# Mutations in a minibinder against a PaaI family thioesterase

A phenylalanine in the target's first helix marks one edge of a site that extends across neighboring strands and loops. The target is a PaaI family thioesterase from Roseobacteraceae, and the binder is a helical protein of 63 residues. All structures and outcomes come from computational prediction, and none is measured in the laboratory.

Target sequence: MTPFEFAQTVFDAQPFTRDLGAELLEASADGVVVALDLAPRHLQQHGIVHGGVLSAMADIALAFAGGLAMGSDAVTSEFKINYIRPVTGAGLLVRAEALGVTKRQAVVQARVFAGEALCCVAQGTIIRV

Starting binder: MSTAERYRRKKRSLRILIRIYRSAKRKGKLTKEMGEFLKSLMKKIRKQIKKLKKKLKKEKEKQ

A model of the two together, with the target as the first chain:
Amino acid sequence: MTPFEFAQTVFDAQPFTRDLGAELLEASADGVVVALDLAPRHLQQHGIVHGGVLSAMADIALAFAGGLAMGSDAVTSEFKINYIRPVTGAGLLVRAEALGVTKRQAVVQARVFAGEALCCVAQGTIIRV
Amino acid sequence: MSTAERYRRKKRSLRILIRIYRSAKRKGKLTKEMGEFLKSLMKKIRKQIKKLKKKLKKEKEKQ
């Protein structure tokens, strides 16, 4: 089983992630790409993407990128997100990669795109479980 | 997860990428770098779909 195939199995087993509608597009020790097809349920009352959806996408990408970089099951300890601009459109892409890795933790960065527009940047600590 | 389920999810992933690509291109907001990145992802996913389709057909022939 390749690292991608293993990551895909874990990803598809997460009820929250499945209900959100997120899809894992690429995964290795070098990083992950996660996509979301935007639907009305992802919007806040004024028709832009809810901040909670953006932070969930970032957290998912951070955790998987950190876990793959460490080669371990992992959880998010903390992260910070900056919401750069409001999001509309057809879908999101999140690109995440580890910036520094030890046996027990990874510092990971995620960038959220709507089309080519950078809408969020997040950085966090992913720890081995 | 079954081969059939993996196949369906990968087709959905490709559909998402195509939708993102077309939306950005129509709006004139697709840089060369982002376009090439999205095309590279679509190419990889198409290869994965082809492999899953072959595996699914082989599994059905053995049942």
């Amino acid at each position: 089983m390749t690292p991608f195939e293993f990551a895909q199995t874990v990803f598809d087993a997460q009820p929250f992630t499945r209900d959100l509608g997120a899809e894992l597009l690429e995964a290795s020790a070098d990083g992950v790409v996660v996509a979301l097809d935007l639907a009305p349920r992802h919007l806040q009352q004024h028709g832009i993407v809810h901040g909670g959806v953006l932070s969930a996408m970032a957290d998912i990408a951070l955790a998987f990128a950190g876990g793959l970089a460490m080669g371990s099951d992992a959880v998010t300890s903390e992260f910070k997100i900056n919401y750069i601009r409001p999001v509309t459109g057809a879908g999101l892409l999140v690109r995440a990669e580890a910036l520094g890795v030890t046996k027990r933790q990874a510092v990971v960065q995620a960038r959220v795109f709507a089309g080519e527009a950078l809408c969020c940047v997040a950085q966090g600590t992913i720890i081995r479980v | 997860m079954s081969t059939a389920e993996r196949y369906r999810r990968k087709k959905r992933s490709l559909r998402i990428l195509i939708r993102i690509y077309r939306s950005a291109k129509r709006k004139g907001k697709l840089t060369k770098e982002m376009g090439e990145f999205l095309k590279s992802l679509m190419k990889k996913i198409r290869k994965q779909i082809k492999k899953l389709k072959k595996k699914l057909k082989k599994e059905k022939e053995k049942q």

The starting binder has no reliable predicted placement on the target. Each mutant is made from the best design so far and compared with it.

## L17F

Binder L17, in the first helix, has no assignable contacts. The mutant comes out behind in the prediction and is dropped. It remains undocked, so contacts cannot explain the loss.

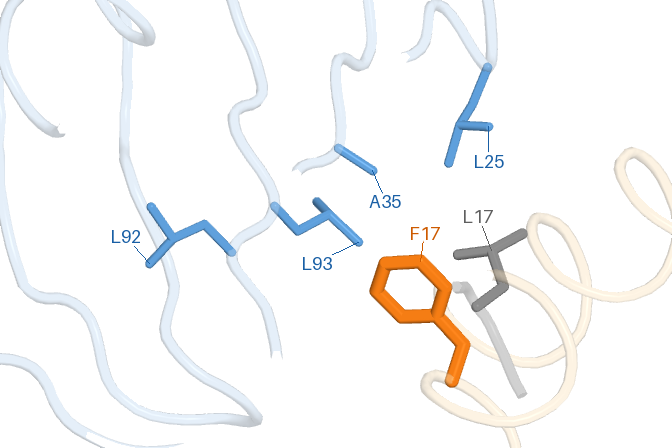
L17F near target L25, A35, L92 and L93, with the old side chain gray, the new one orange and target residues blue. Each close-up shows one of several predicted models, with close polar atoms joined by dashes; a bond that most other predictions lack is treated as absent in the text.

## K10M

Binder K10, on the same helix, also lacks defined partners. With methionine the prediction is about level, and lysine stays. Removing the charge does not settle the binder's placement.

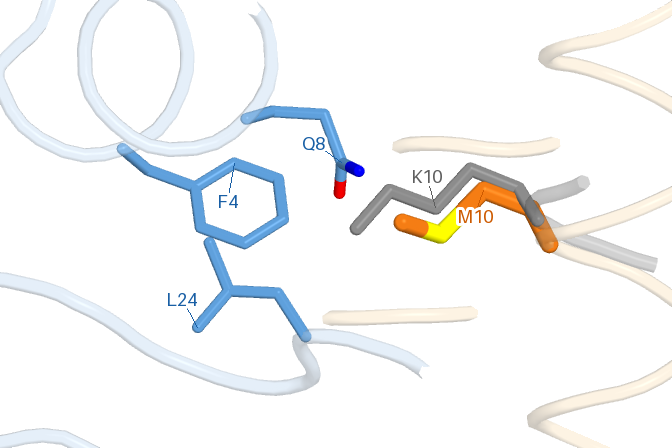
K10M with target F4, Q8 and L24.

## S13D

This mutation puts an acid at binder S13, whose contacts are likewise undefined. It falls behind in the prediction and is discarded. The binder is still unplaced, although repulsion from this acidic site is a possible cause.

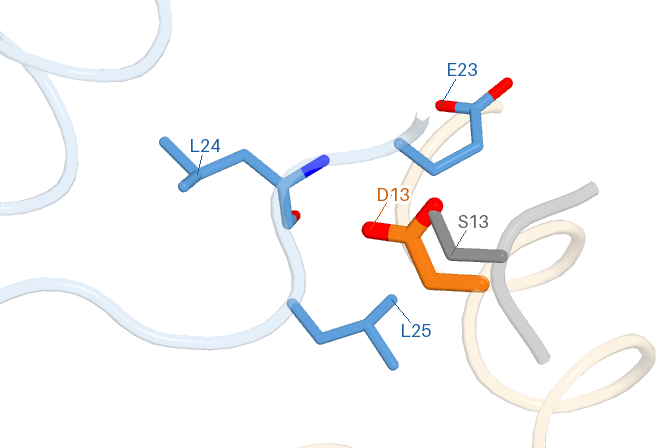
S13D with target E23, L24 and L25.

## K10R

Arginine replaces the still unplaced binder K10. The mutant comes out far ahead in the prediction and is carried forward. The binder now docks, with R10 lying against target F4 and hydrogen bonding to the backbone of target L24 and L25. Its flat guanidinium group, with several hydrogen bond donors, probably makes this combination possible where lysine and methionine do not.

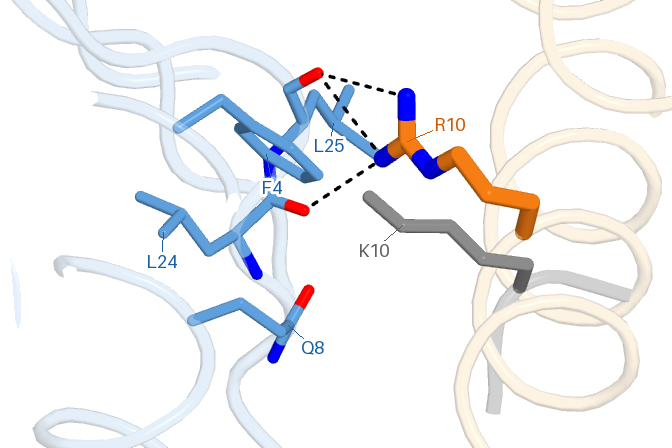
K10R with target F4, Q8, L24 and L25.

## T31S

Binder T31, in the loop between the helices, rests against target E116 and hydrogen bonds to it through the backbone. The prediction puts serine ahead, and it is kept. S31 retains that bond and adds one from its side chain, while binder K29 gains a backbone-to-backbone bond with E116 and binder M34 also contacts it. Losing the methyl group may let the loop sit closer.

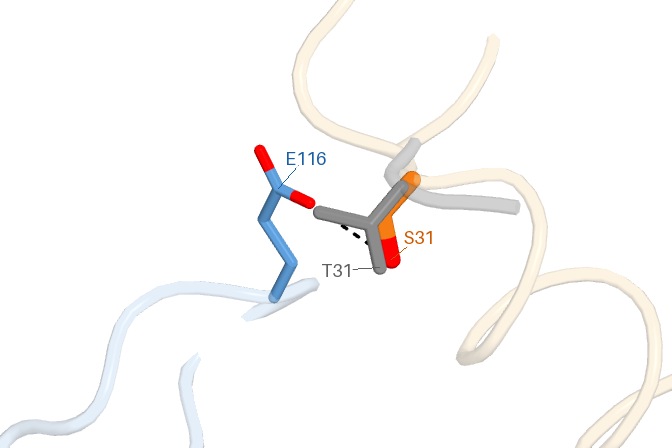
T31S with target E116.

## R6H, L38W and I45V

Binder R6 contacts target E5 and hydrogen bonds to its backbone and to target T9. In the second helix, binder L38 rests on target L93, and binder I45 grazes target L25. The triple mutant lands far behind in the prediction and is dropped. Reliable docking disappears. Tryptophan may crowd L93, or histidine may replace arginine poorly, but the effects cannot be separated.

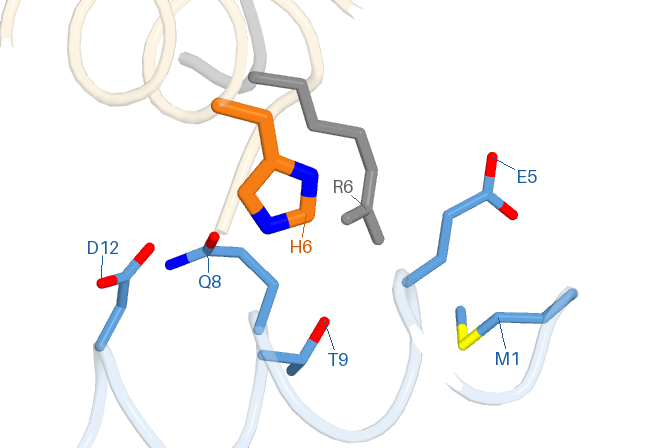
R6H with target M1, E5, Q8, T9 and D12.

## S13E

Binder S13 now touches target E23 and hydrogen bonds to it. Glutamate comes out far behind in the prediction, so serine stays. The binder again loses its defined placement. An acid facing E23 probably repels it, which would also account for S13D.

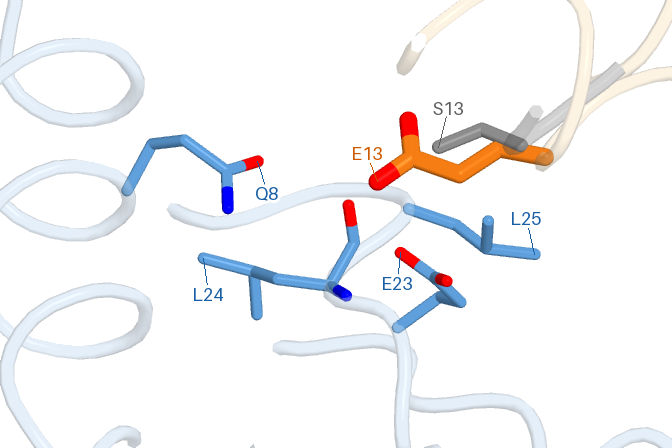
S13E with target Q8, E23, L24 and L25.

## L52Y

Binder L52, late in the second helix, has no consistent target contact. This mutant moves ahead in the prediction and becomes the best design so far. Y52 hydrogen bonds to target E5, although binder S13 packs less against target E23. The longer side chain and its hydroxyl apparently reach a partner that leucine cannot use.

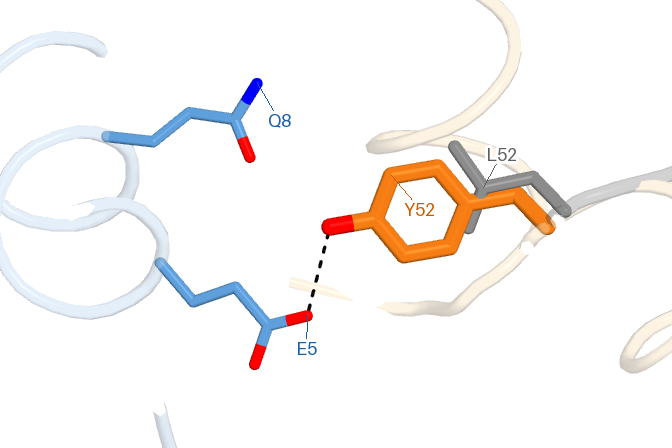
L52Y with target E5 and Q8.

## I20L

Binder I20, in the first helix, sits against target G91. Leucine leaves the prediction essentially unchanged and is not adopted. It touches target A90 as well as G91, and binder F37 gains contact with target L93. Either aliphatic shape seems to fit here.

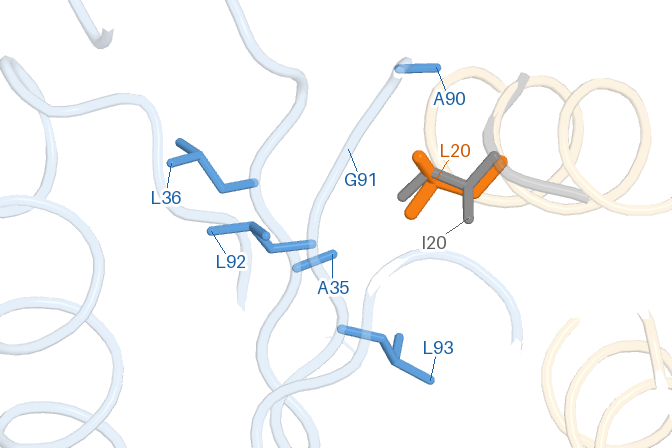
I20L with target A35, L36, A90, G91, L92 and L93.

## R6S

Binder R6 lies along target E5, hydrogen bonding to its backbone and to target Q8 and T9. Serine puts the design far behind in the prediction and is discarded. S6 makes no lasting contact, and binder M1 loses its contact with T9. Serine is probably too short to reach the target helix.

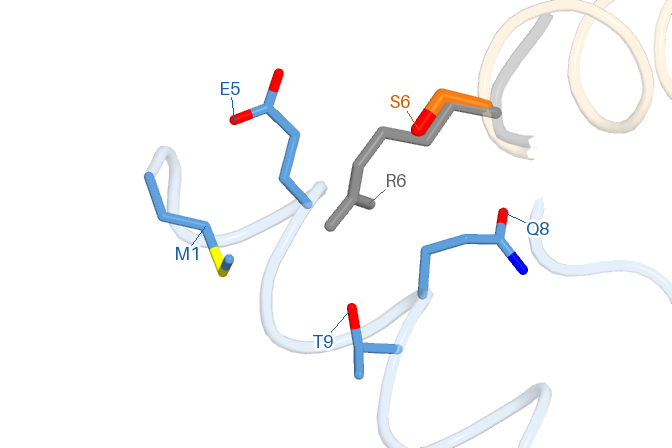
R6S with target M1, E5, Q8 and T9.

## S23N

Binder S23, late in the first helix, only brushes target A90. The two designs come out about even in the prediction, and serine remains. Asparagine makes fuller contact with A90, which appears to add little at this edge of the interface.

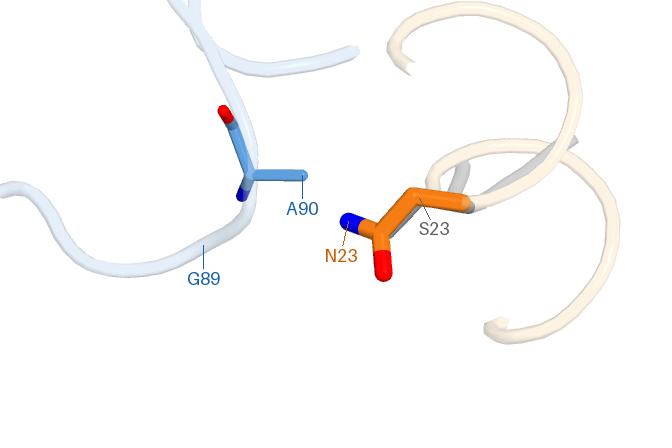
S23N with target G89 and A90.

## R6F, R12S and I16V

All three positions lie in the binder's first helix. R6 hydrogen bonds to target E5, Q8 and T9, R12 forms a salt bridge with target E23, and I16 contacts target E23 and D37. Together the mutations come out ahead in the prediction, and all are kept.

F6 lies against target E5 and Q8, S12 hydrogen bonds to E23, and V16 keeps both of isoleucine's partners. Binder F37 shifts from target V33 to L93. No single mutation can be credited, but alongside R6S the result suggests that position 6 needs bulk more than charge.

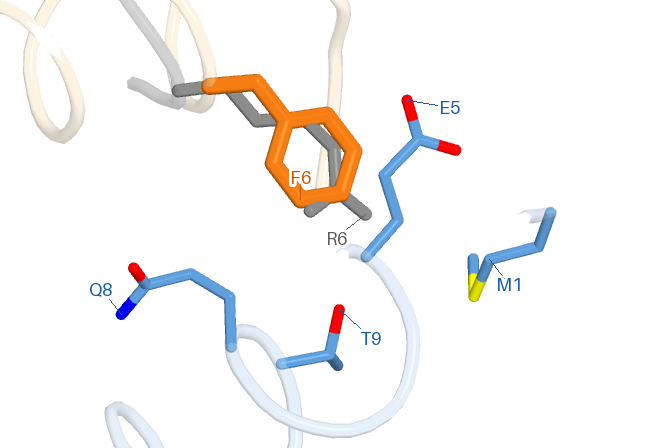
R6F with target M1, E5, Q8 and T9.

## S23D

Aspartate replaces binder S23, which still has only marginal contact with target A90. The mutant is neither ahead nor behind in the prediction and is set aside. D23 touches A90 and hydrogen bonds to its backbone, and binder S13 gains a backbone hydrogen bond to target E23. As with asparagine, added contact here seems to matter little.

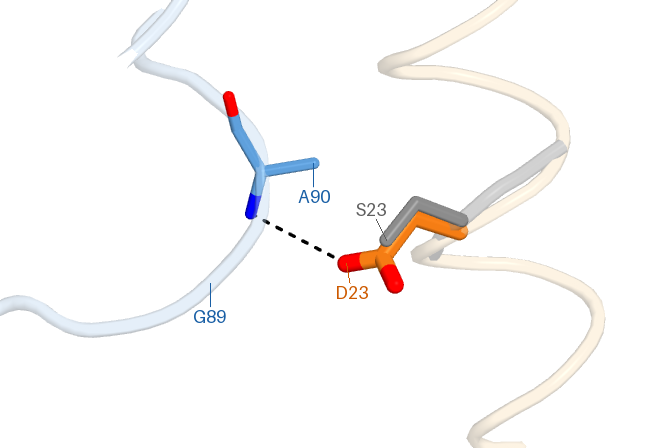
S23D with target G89 and A90.

## R9K

Binder R9, in the first helix, touches target D12 and forms salt bridges with it and target E23. Lysine draws level in the prediction, so arginine stays. K9 preserves both bridges and also touches target Q8, suggesting that either positive side chain serves.

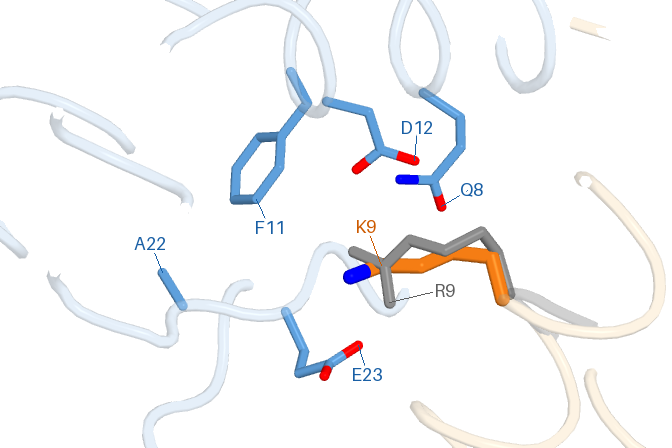
R9K with target Q8, F11, D12, A22 and E23.

## L41E

Binder L41, in the second helix, rests against target E26. The prediction places the mutant behind, and it is dropped. E41 brings a negative charge close to E26, and this repulsion likely outweighs new contacts elsewhere, such as binder I20 with target L93. Binder F37 also moves from target L93 back to V33.

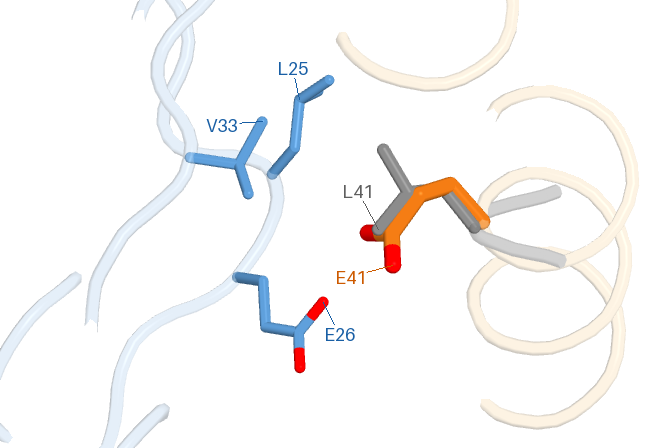
L41E with target L25, E26 and V33.

## Y52K

Binder Y52 lies against target E5 and hydrogen bonds to it. Lysine comes out behind in the prediction, and tyrosine is retained. K52 forms a salt bridge with E5 but loses the packing, while binder F6 trades target Q8 for F4. A flexible, probably exposed charge pair may be worth less than the ring and hydroxyl together.

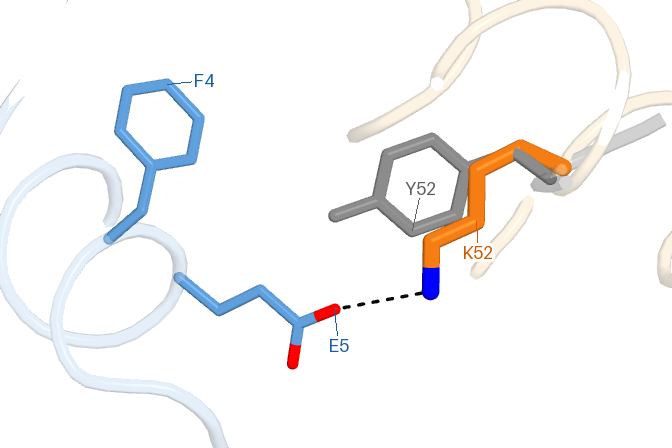
Y52K with target F4 and E5.

## The final design

The best design overall carries R6F, K10R, R12S, I16V, T31S and L52Y. It comes out far ahead of the start in the prediction, with a confidently modelled interface.

Final binder: MSTAEFYRRRKSSLRVLIRIYRSAKRKGKLSKEMGEFLKSLMKKIRKQIKKYKKKLKKEKEKQ

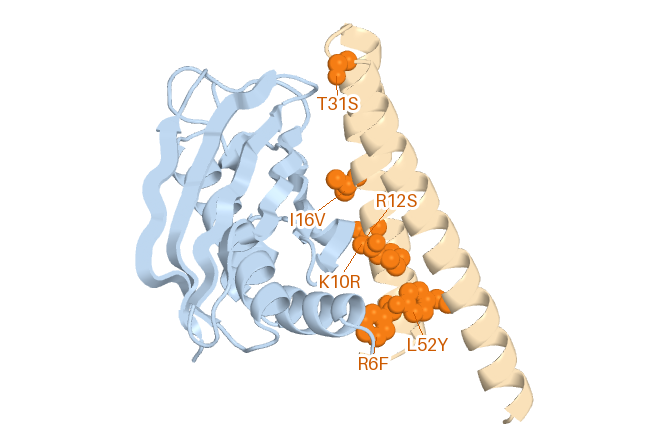
The final complex, with the target pale blue, the binder pale orange and side chains that differ from the start as orange spheres.

## What the target wants from a binder

The predictions favor arginine at binder position 10, against target F4 and the backbone of L24 and L25. Along the target's first helix, they favor a large side chain at binder position 6 and tyrosine at 52, both facing target E5.

The target's acids are met by positive or hydroxyl-bearing side chains. Binder position 9 takes arginine or lysine between target D12 and E23, and binder S12 and S13 hydrogen bond to E23. Binder R19 and K44 pair with target D37 and E26, respectively, though neither is varied here. Serine at binder position 31 suits the loop's approach to target E116.

Nonpolar binder residues complete the modelled interface: L17 on target L25, I20 on G91, M34 on F113, F37 and L38 on L93, and L41 on E26. Binder positions 20 and 23 tolerate the substitutions tried. The predictions disfavor acids at binder positions 13 and 41, serine at 6 and lysine in place of Y52, as well as phenylalanine at 17, which is tested only in the undocked starting design.